User: The target is a bacterial DUF302 domain-containing protein: MSQFTFAVTSPEGFDATVARVTEALKDEGFGVLTTIDVAATLKAKLGLERSPYIILGACNPQFAHQALEAEPDIGALLPCNVVVREEAEGKVGVLFMDPAAVLGMVANPDVERLGNEVAAKLRRVAEALSA

The starting antibody Fv, with heavy (HC) and light (LC) chains each numbered sequentially, is: VH: EVQLQQSGPELVQPGASVKISCKTSGYSSTNNLIHWVKQSHGKSLEWIGGISTVNGKTSYKQSFKDKATLTVDKSSSTAYMELNSLTSEDSAVYYCATFWFLYWGQGTLVTVSA VL: DILLTQSPAILSVSPGERVSFSCRASQSVDIVLHWFQQRINGSPRLLIEYAKTLASGIPSRFSGSGSGTDFTLTINSVESEDIADYYCQQLYDLPYTFGSGTKLEIK

Predicted structure:
Amino acid sequence: MSQFTFAVTSPEGFDATVARVTEALKDEGFGVLTTIDVAATLKAKLGLERSPYIILGACNPQFAHQALEAEPDIGALLPCNVVVREEAEGKVGVLFMDPAAVLGMVANPDVERLGNEVAAKLRRVAEALSA
Amino acid sequence: EVQLQQSGPELVQPGASVKISCKTSGYSSTNNLIHWVKQSHGKSLEWIGGISTVNGKTSYKQSFKDKATLTVDKSSSTAYMELNSLTSEDSAVYYCATFWFLYWGQGTLVTVSA
Amino acid sequence: DILLTQSPAILSVSPGERVSFSCRASQSVDIVLHWFQQRINGSPRLLIEYAKTLASGIPSRFSGSGSGTDFTLTINSVESEDIADYYCQQLYDLPYTFGSGTKLEIK
């Protein structure tokens, strides 16, 4: 629905999906550099119970290097976040930040093409998660 | 919904210059790069270059670097393309496009008559 | 520059037939290849992005496939409104380039 993301539904449970996303990202050259367990954090900080929700900060070093060379301040918009969350009826959704849309904020043609290339990789990850 | 409105058709003599406008309405915060495309009669589309509506940074296809000049007027949300030293080879429809070529202007016909 | 070669130049088919358009890139463009329709006197209209993703509002009779250098646009059952020129475009590397186009005619 959002102009800055694209999403798929996983046929597997939450934990299995996180493992599959991580492996699919690795196959496309992305390492997971950061992990934010939102459900655990909200429970710990506020006592709130909620369905599983995790944010994975994925980085492709070659993309990051080229992006930083073209726009040094772009680090504020990195890494490429991937969300795994439990949705209604126990379905597990995977939501990708769309680098093309985010890099549109930079408005640099060289960065635009980099965003298109990275978006292709993340779309393949999304496709691998669909059964 | 983003819309691109281009200036009307131009009939010009060889050697002259022409300036085409492209006004954006329904602007989105992620829609900051305007591309320009040439289409000669009965021929394919050719990317000319792009310009940032934020800071005016440009990129050109090499073959257009000395032919086309892209500018923007941020206050009016209008991008411009100027074509110089016109020849019959420049007769074409010229489009502006944005949002990764999802939104296109209606085109501006430039006719260079001998 | 990445050259996109479309074939054939003209397709002439009957209503209801399945038709396929070919686009070949001179070097890999991964899946960063988009398809456009252009009706007579119209602006280009995005049909397919990233080789196979149907753009919003485009009928499901359109589909795309391919990666790397070989790409195909397919109309499963051609309708009279599909009379148009069809172009592929790569946005993988600058300068962005378009294919030579394929004209679809209905018998």

All structures and binding outcomes here are computed, and none comes from an experiment.

What does HC L33D/V54F with LC Y92F do?

Expert: This variant is predicted to bind far worse than the start. Originally, HC L33 rests against target N108, P109 and E112, HC V54 against A107, and LC Y92 against E117. The variant cannot be placed reliably, so its contacts are unknown, though an aspartate beside E112 could be repelled.

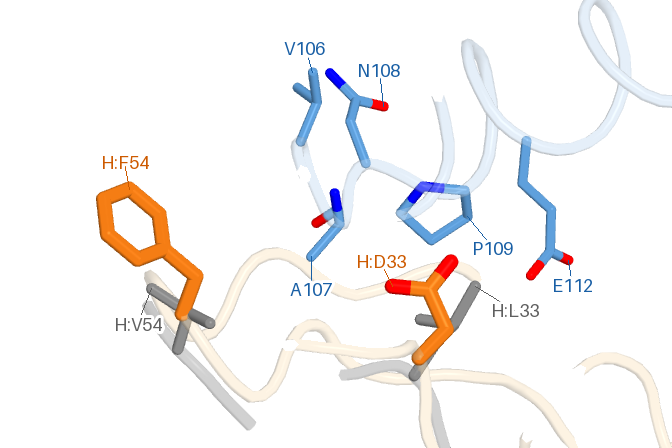
HC L33D/V54F near target A107, P109 and E112, with old side chains gray, new ones orange and target residues blue. Only one of the repeated predictions is pictured each time, with dashes for its possible hydrogen bonds; the discussion ignores those that don't recur across predictions.

User: What about HC W100Q with LC Y50F/Y92K?

Expert: It ranks higher and becomes the incumbent. In CDR-H3, HC W100 lay across target A100, A101, G104 and E112 and hydrogen-bonded to N116; the slimmer glutamine bonds to the A100 backbone instead. LC F50 keeps target A119 and R123 and reaches A100 and N116, while LC K92 only grazes R113. Phenylalanine plausibly suits this alanine-rich helical surface, but no substitution can be credited alone.

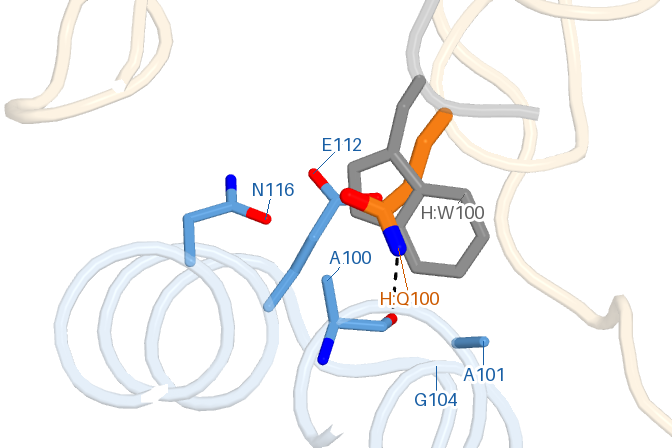
HC W100Q beside target A100, A101, G104, E112 and N116.

User: How does HC Q100N with LC F50Y/L94Y compare?

Expert: It is a poorer predicted binder. The shorter HC N100 trades the backbone bond with target A100 for a bond to N116, and LC Y50 also loses A100. LC Y94 gains a bond to the target P109 backbone, but LC T53 loses one to R123. Releasing A100 may contribute to the decline.

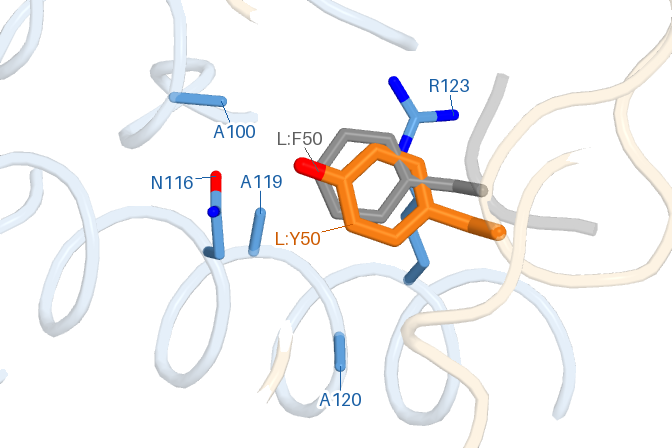
LC F50Y among target A100, N116, A119, A120 and R123.

User: And HC S52W with LC E49D/L91R?

Expert: This variant is predicted to bind better and is the new incumbent. The pose shifts. HC S52, in CDR-H2, touched only target A107, whereas tryptophan covers V106 through P109 plus E112 and bonds to the G104 and V106 backbone. Its broad ring seems well matched to this loop. LC D49 forms a salt bridge with target R123, which the glutamate hardly reached, and LC R91 keeps leucine's backbone bond to N116. HC N31 also gains a bond to the target M105 backbone.

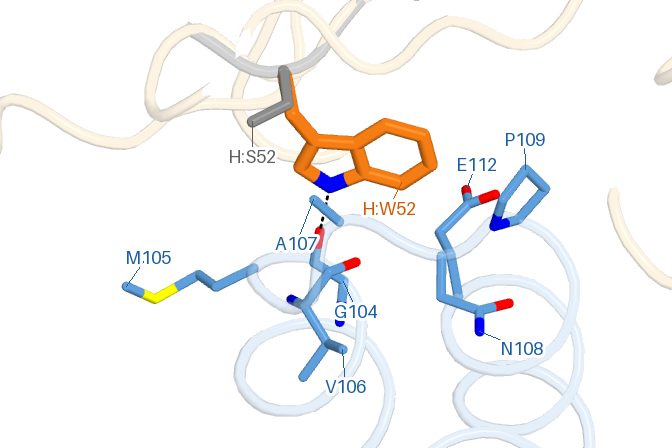
HC S52W against target G104 through P109 and E112, with the old binder laid onto the new pose.

User: What follows from HC H35F with LC D93N/Y96M?

Expert: It is predicted to destabilize the complex greatly. In CDR-L3, neutral LC N93 loses the salt bridge to target R113, and LC M96 cannot reproduce tyrosine's hydrogen bonds to E112 and N116. HC position 35 hardly touches the target either way. Losing these polar links together may be the cost.

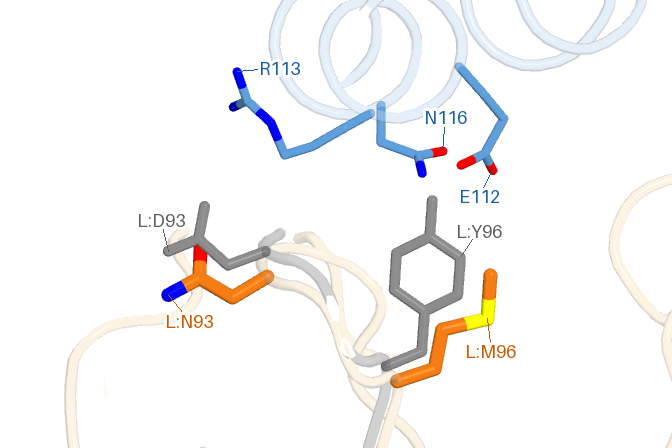
LC D93N/Y96M near target E112, R113 and N116.

User: Where does HC N31D with LC R91E/Y96F land?

Expert: It ranks far lower, with no dependable binding geometry. In the incumbent, HC N31 bonds to target M105, LC R91 to N116, and LC Y96 to E112 and N116. Removing the tyrosine hydroxyl and reversing a charge near the target's acidic E112 and E117 are both plausible liabilities.

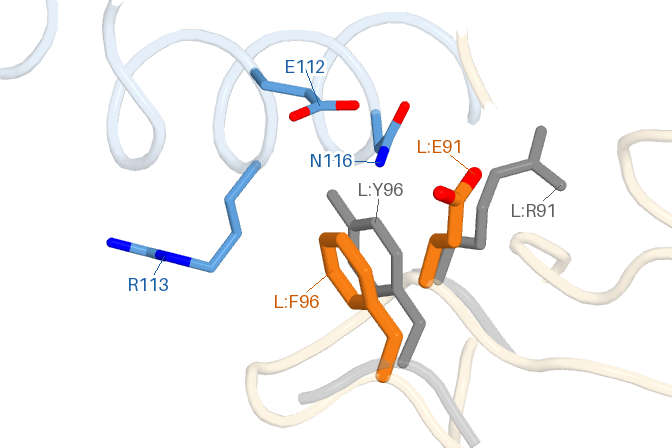
LC R91E/Y96F near target E112, R113 and N116.

User: What happens with LC D30R/F50Y/L94I?

Expert: The change is computed to be strongly unfavorable, and the pose is uncertain. LC D30, in CDR-L1, pairs with target R124, so arginine there could turn attraction into repulsion. The substitutions at LC F50, on the same target helix, and LC L94, beside P109, may also contribute.

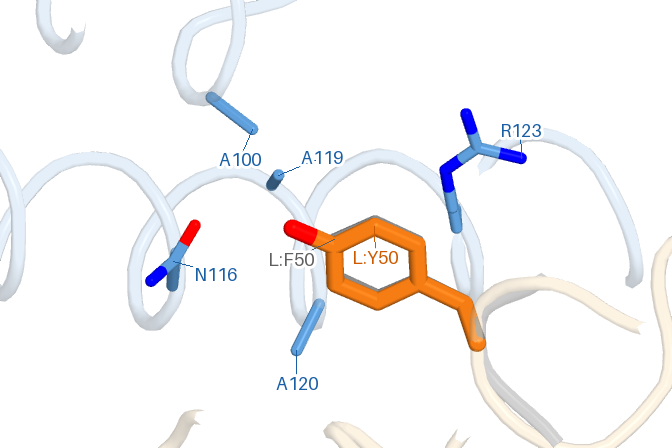
LC F50Y near target A100, A119, A120 and R123, with the variant laid onto the earlier pose.

User: How about HC S59M/Q100R with LC Y96T?

Expert: It ranks about level with the incumbent, which stays. HC M59 touches target P109 as serine did, and HC R100 adds A100 to the A101 contact. LC T96 loses tyrosine's bonds to target E112 and N116, and LC D93 loses its bridge to R113. The HC changes might compensate, but evidently those links are not always required.

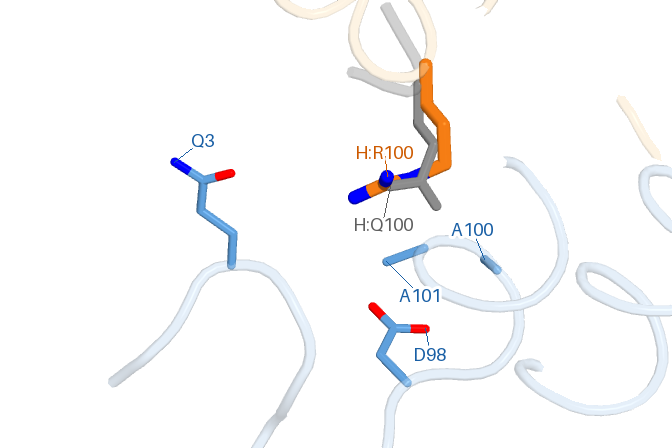
HC Q100R near target Q3, D98, A100 and A101.

User: What is the result of HC W52S with LC F50Y/R91L?

Expert: These reversions give a much poorer predicted binder. HC S52 retreats to target A107 alone, and HC N31 loses M105. LC Y50 gives up target A100, while LC L91 retains the backbone bond to N116. HC L33 and H35 pick up contacts, apparently too little to replace the tryptophan's coverage.

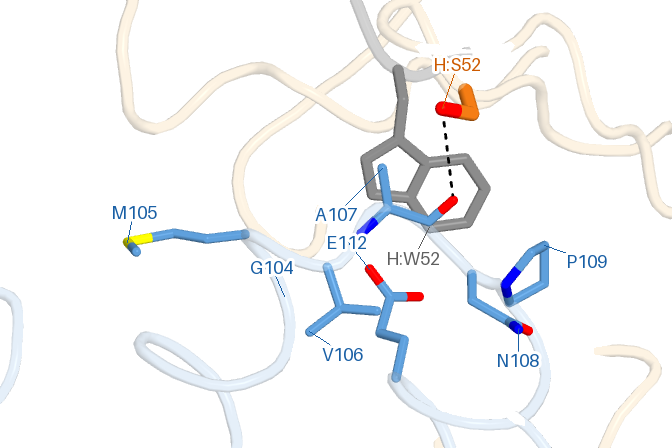
HC W52S beside target G104 through P109 and E112.

User: And HC Q100I with LC K52N/R91L?

Expert: It is predicted to bind much worse, and its placement is unreliable. Asparagine removes the charge that LC K52, in CDR-L2, pairs with target E127. Isoleucine replaces a polar side chain beside target A101, and LC position 91 loses its charge too. Their separate effects cannot be resolved.

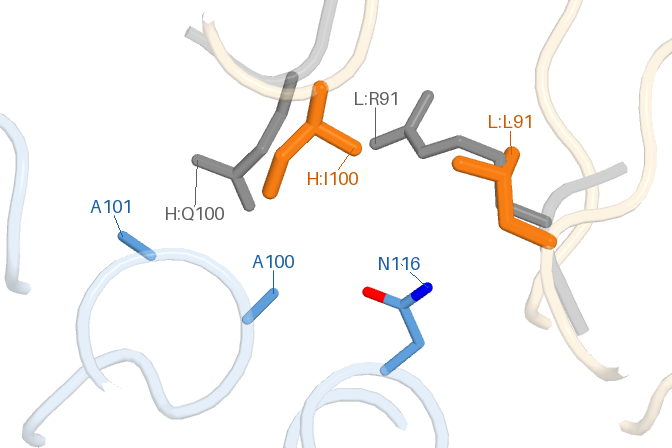
HC Q100I and LC R91L near target A100, A101 and N116.

User: What does HC V54I/F99W with LC T53A change?

Expert: Predicted binding is essentially unchanged, so the incumbent stands. HC W99 extends the contact with target Q3 to F4, while HC I54, like valine, only skims A107. LC A53 loses the hydrogen bond to target R123, and HC N31 its bond to M105. Gains and losses may cancel, or these contacts may matter little.

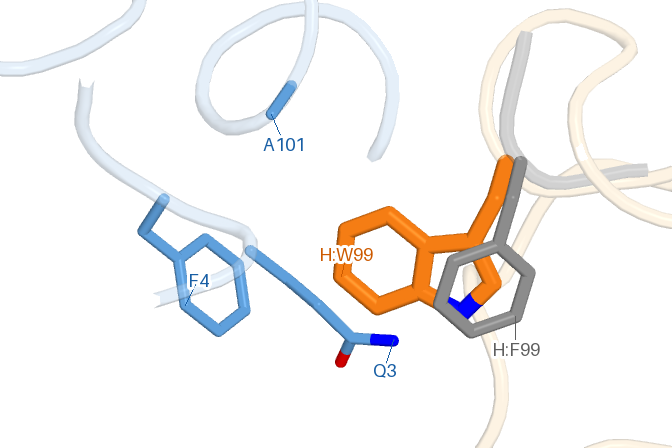
HC F99W beside target Q3, F4 and A101.

User: How does HC N31Q with LC K52T/R91Y fare?

Expert: It ranks lower. The longer HC Q31 no longer bonds to target M105, and LC T52 loses the salt bridge with E127. LC Y91 keeps the backbone bond and leans on target N116, but LC V32 and K92 lose their contacts with N116 and E117. The missing charge pair is one plausible cause.

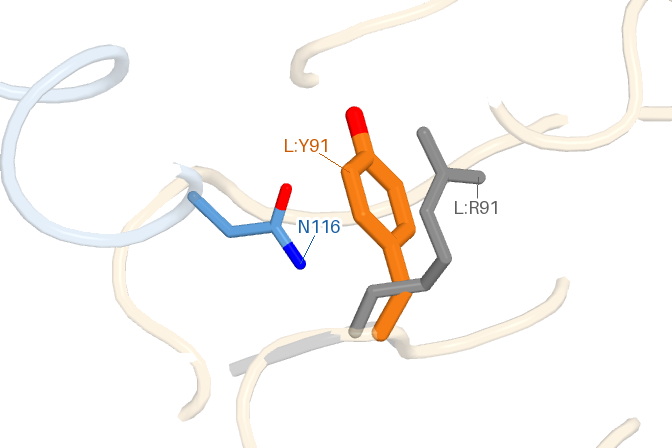
LC R91Y beside target N116.

User: What about HC K57F/S59I with LC D93G?

Expert: This is computed to be highly unfavorable. The hydrophobic HC replacements simply keep the existing contacts with target A107 and P109. LC G93 loses the R113 bridge, and neighboring LC L94 leaves P109, as with D93N. Since the bridge alone was dispensable earlier, a wider disturbance of CDR-L3 may be involved.

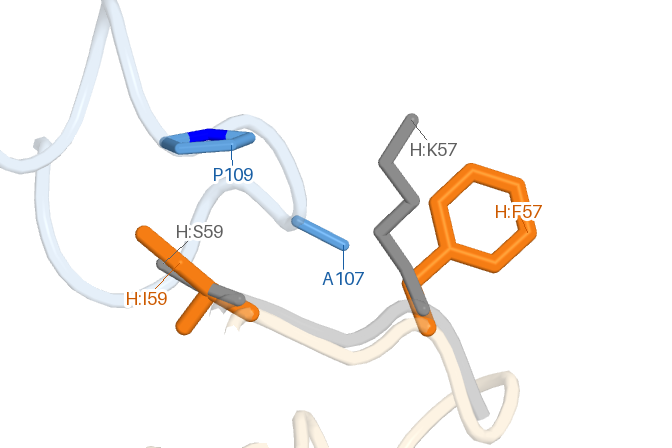
HC K57F/S59I beside target A107 and P109.

User: Where does HC W52S/F99H with LC L94Y come out?

Expert: It ranks well below the incumbent, by a large margin. HC S52 again holds only target A107. HC H99 moves from target Q3 to G104 and E112, and LC Y94 bonds to the P109 backbone and touches R113. These new contacts do not appear to make up for the tryptophan.

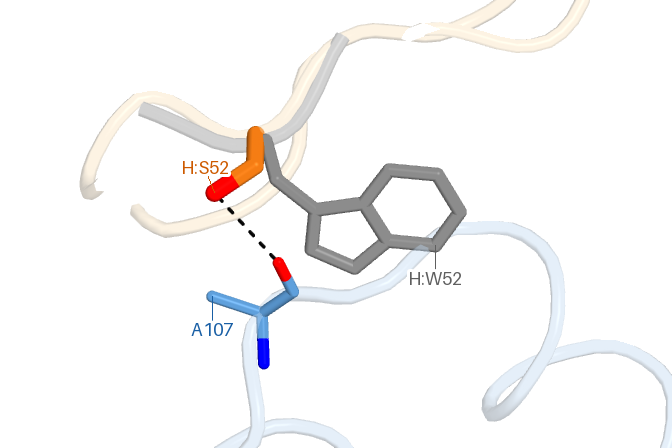
HC W52S beside target A107, with the old binder laid onto the new pose.

User: And HC S59L/F99Y with LC L94I?

Expert: It is predicted to bind worse. HC Y99 adds a bond to the target Q3 backbone, and HC L59 stays on P109, but LC I94 only brushes the proline that leucine rested on. HC L33 and W52 both lose target E112, and HC N31 loses M105, suggesting a looser fit around the loop.

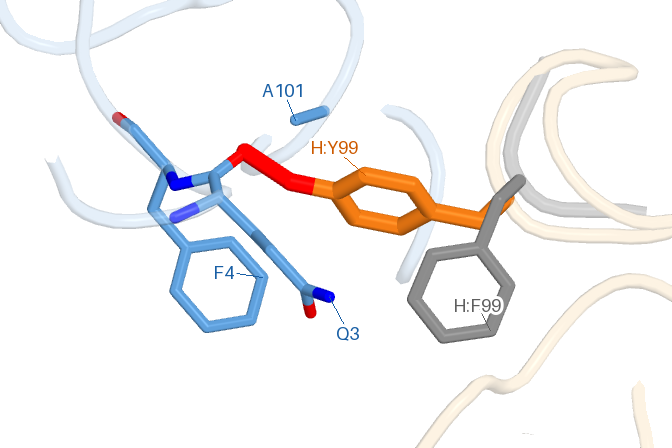
HC F99Y near target Q3, F4 and A101.

User: What comes of HC S29F/W52N with LC F50Y?

Expert: The variant is a far poorer predicted binder. HC position 29 makes no lasting target contact either way. HC N52, like serine, reaches only target A107, and LC Y50 bonds to N116 but loses A100 and A120. A small polar residue seems unable to substitute for the ring of HC W52.

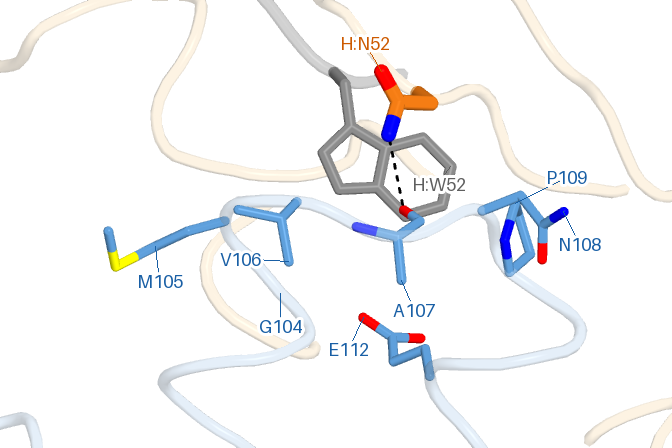
HC W52N beside target G104 through P109 and E112.

User: What does LC D49N/L94V/Y96F do?

Expert: It is predicted to destabilize the complex severely. The framework residue LC N49 loses the salt bridge to target R123, and the shorter LC V94 no longer reaches P109. LC F96 still lies against target E112 but lacks the hydroxyl to bond with it or N116. Any of these losses could contribute.

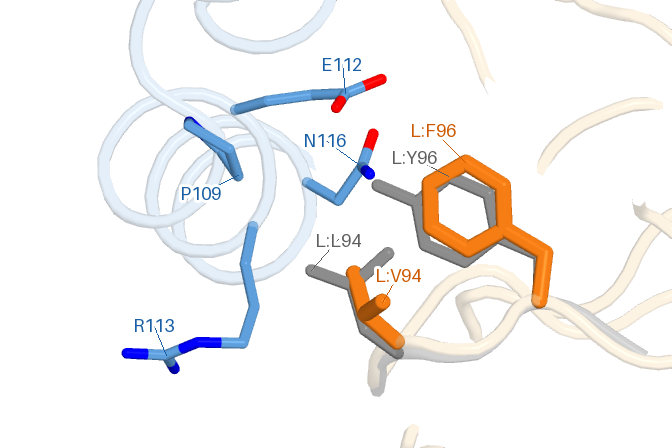
LC L94V/Y96F near target P109, E112, R113 and N116.

User: Which design is best overall, and what does this target want?

Expert: The incumbent carrying HC S52W/W100Q and LC E49D/Y50F/L91R/Y92K is predicted to bind far better than the start, with a confidently modelled interface: VH: EVQLQQSGPELVQPGASVKISCKTSGYSSTNNLIHWVKQSHGKSLEWIGGIWTVNGKTSYKQSFKDKATLTVDKSSSTAYMELNSLTSEDSAVYYCATFQFLYWGQGTLVTVSA VL: DILLTQSPAILSVSPGERVSFSCRASQSVDIVLHWFQQRINGSPRLLIDFAKTLASGIPSRFSGSGSGTDFTLTINSVESEDIADYYCQQRKDLPYTFGSGTKLEIK

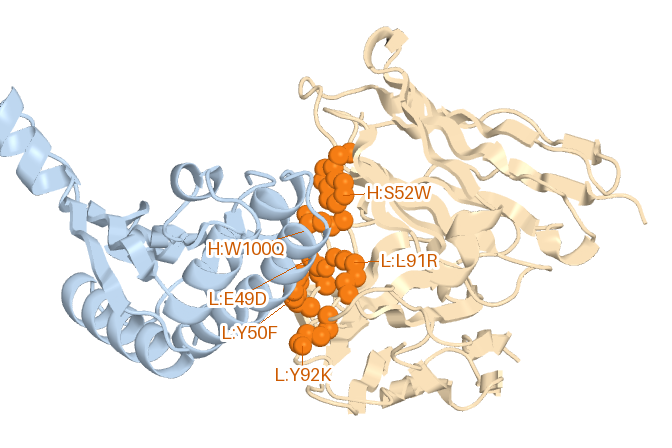
The final complex, with the target pale blue, the binder pale orange and side chains that differ from the start as orange spheres.

The predictions favor a large aromatic, HC W52, spread over the target's V106 to P109 loop and bonded to its backbone. Along the adjoining helix they favor complementary charges: LC D93, D49 and D30 opposite target R113, R123 and R124, and LC K92 and K52 opposite E117 and E127. They also favor nonpolar LC F50 over target A100, A119 and A120, LC L94 against P109, and LC R91, although its contacts do not explain that preference.

LC Y96 supplies hydrogen bonds to target E112 and N116, though one variant tolerates threonine there. Glutamine or arginine appears acceptable at HC 100, and HC 54, 59 and 99 allow some variation.

Because substitutions always come in groups, these preferences are inferences. The predictions argue against shrinking HC W52, restoring tyrosine at LC 50, and neutralizing or reversing the LC charges that face the helix.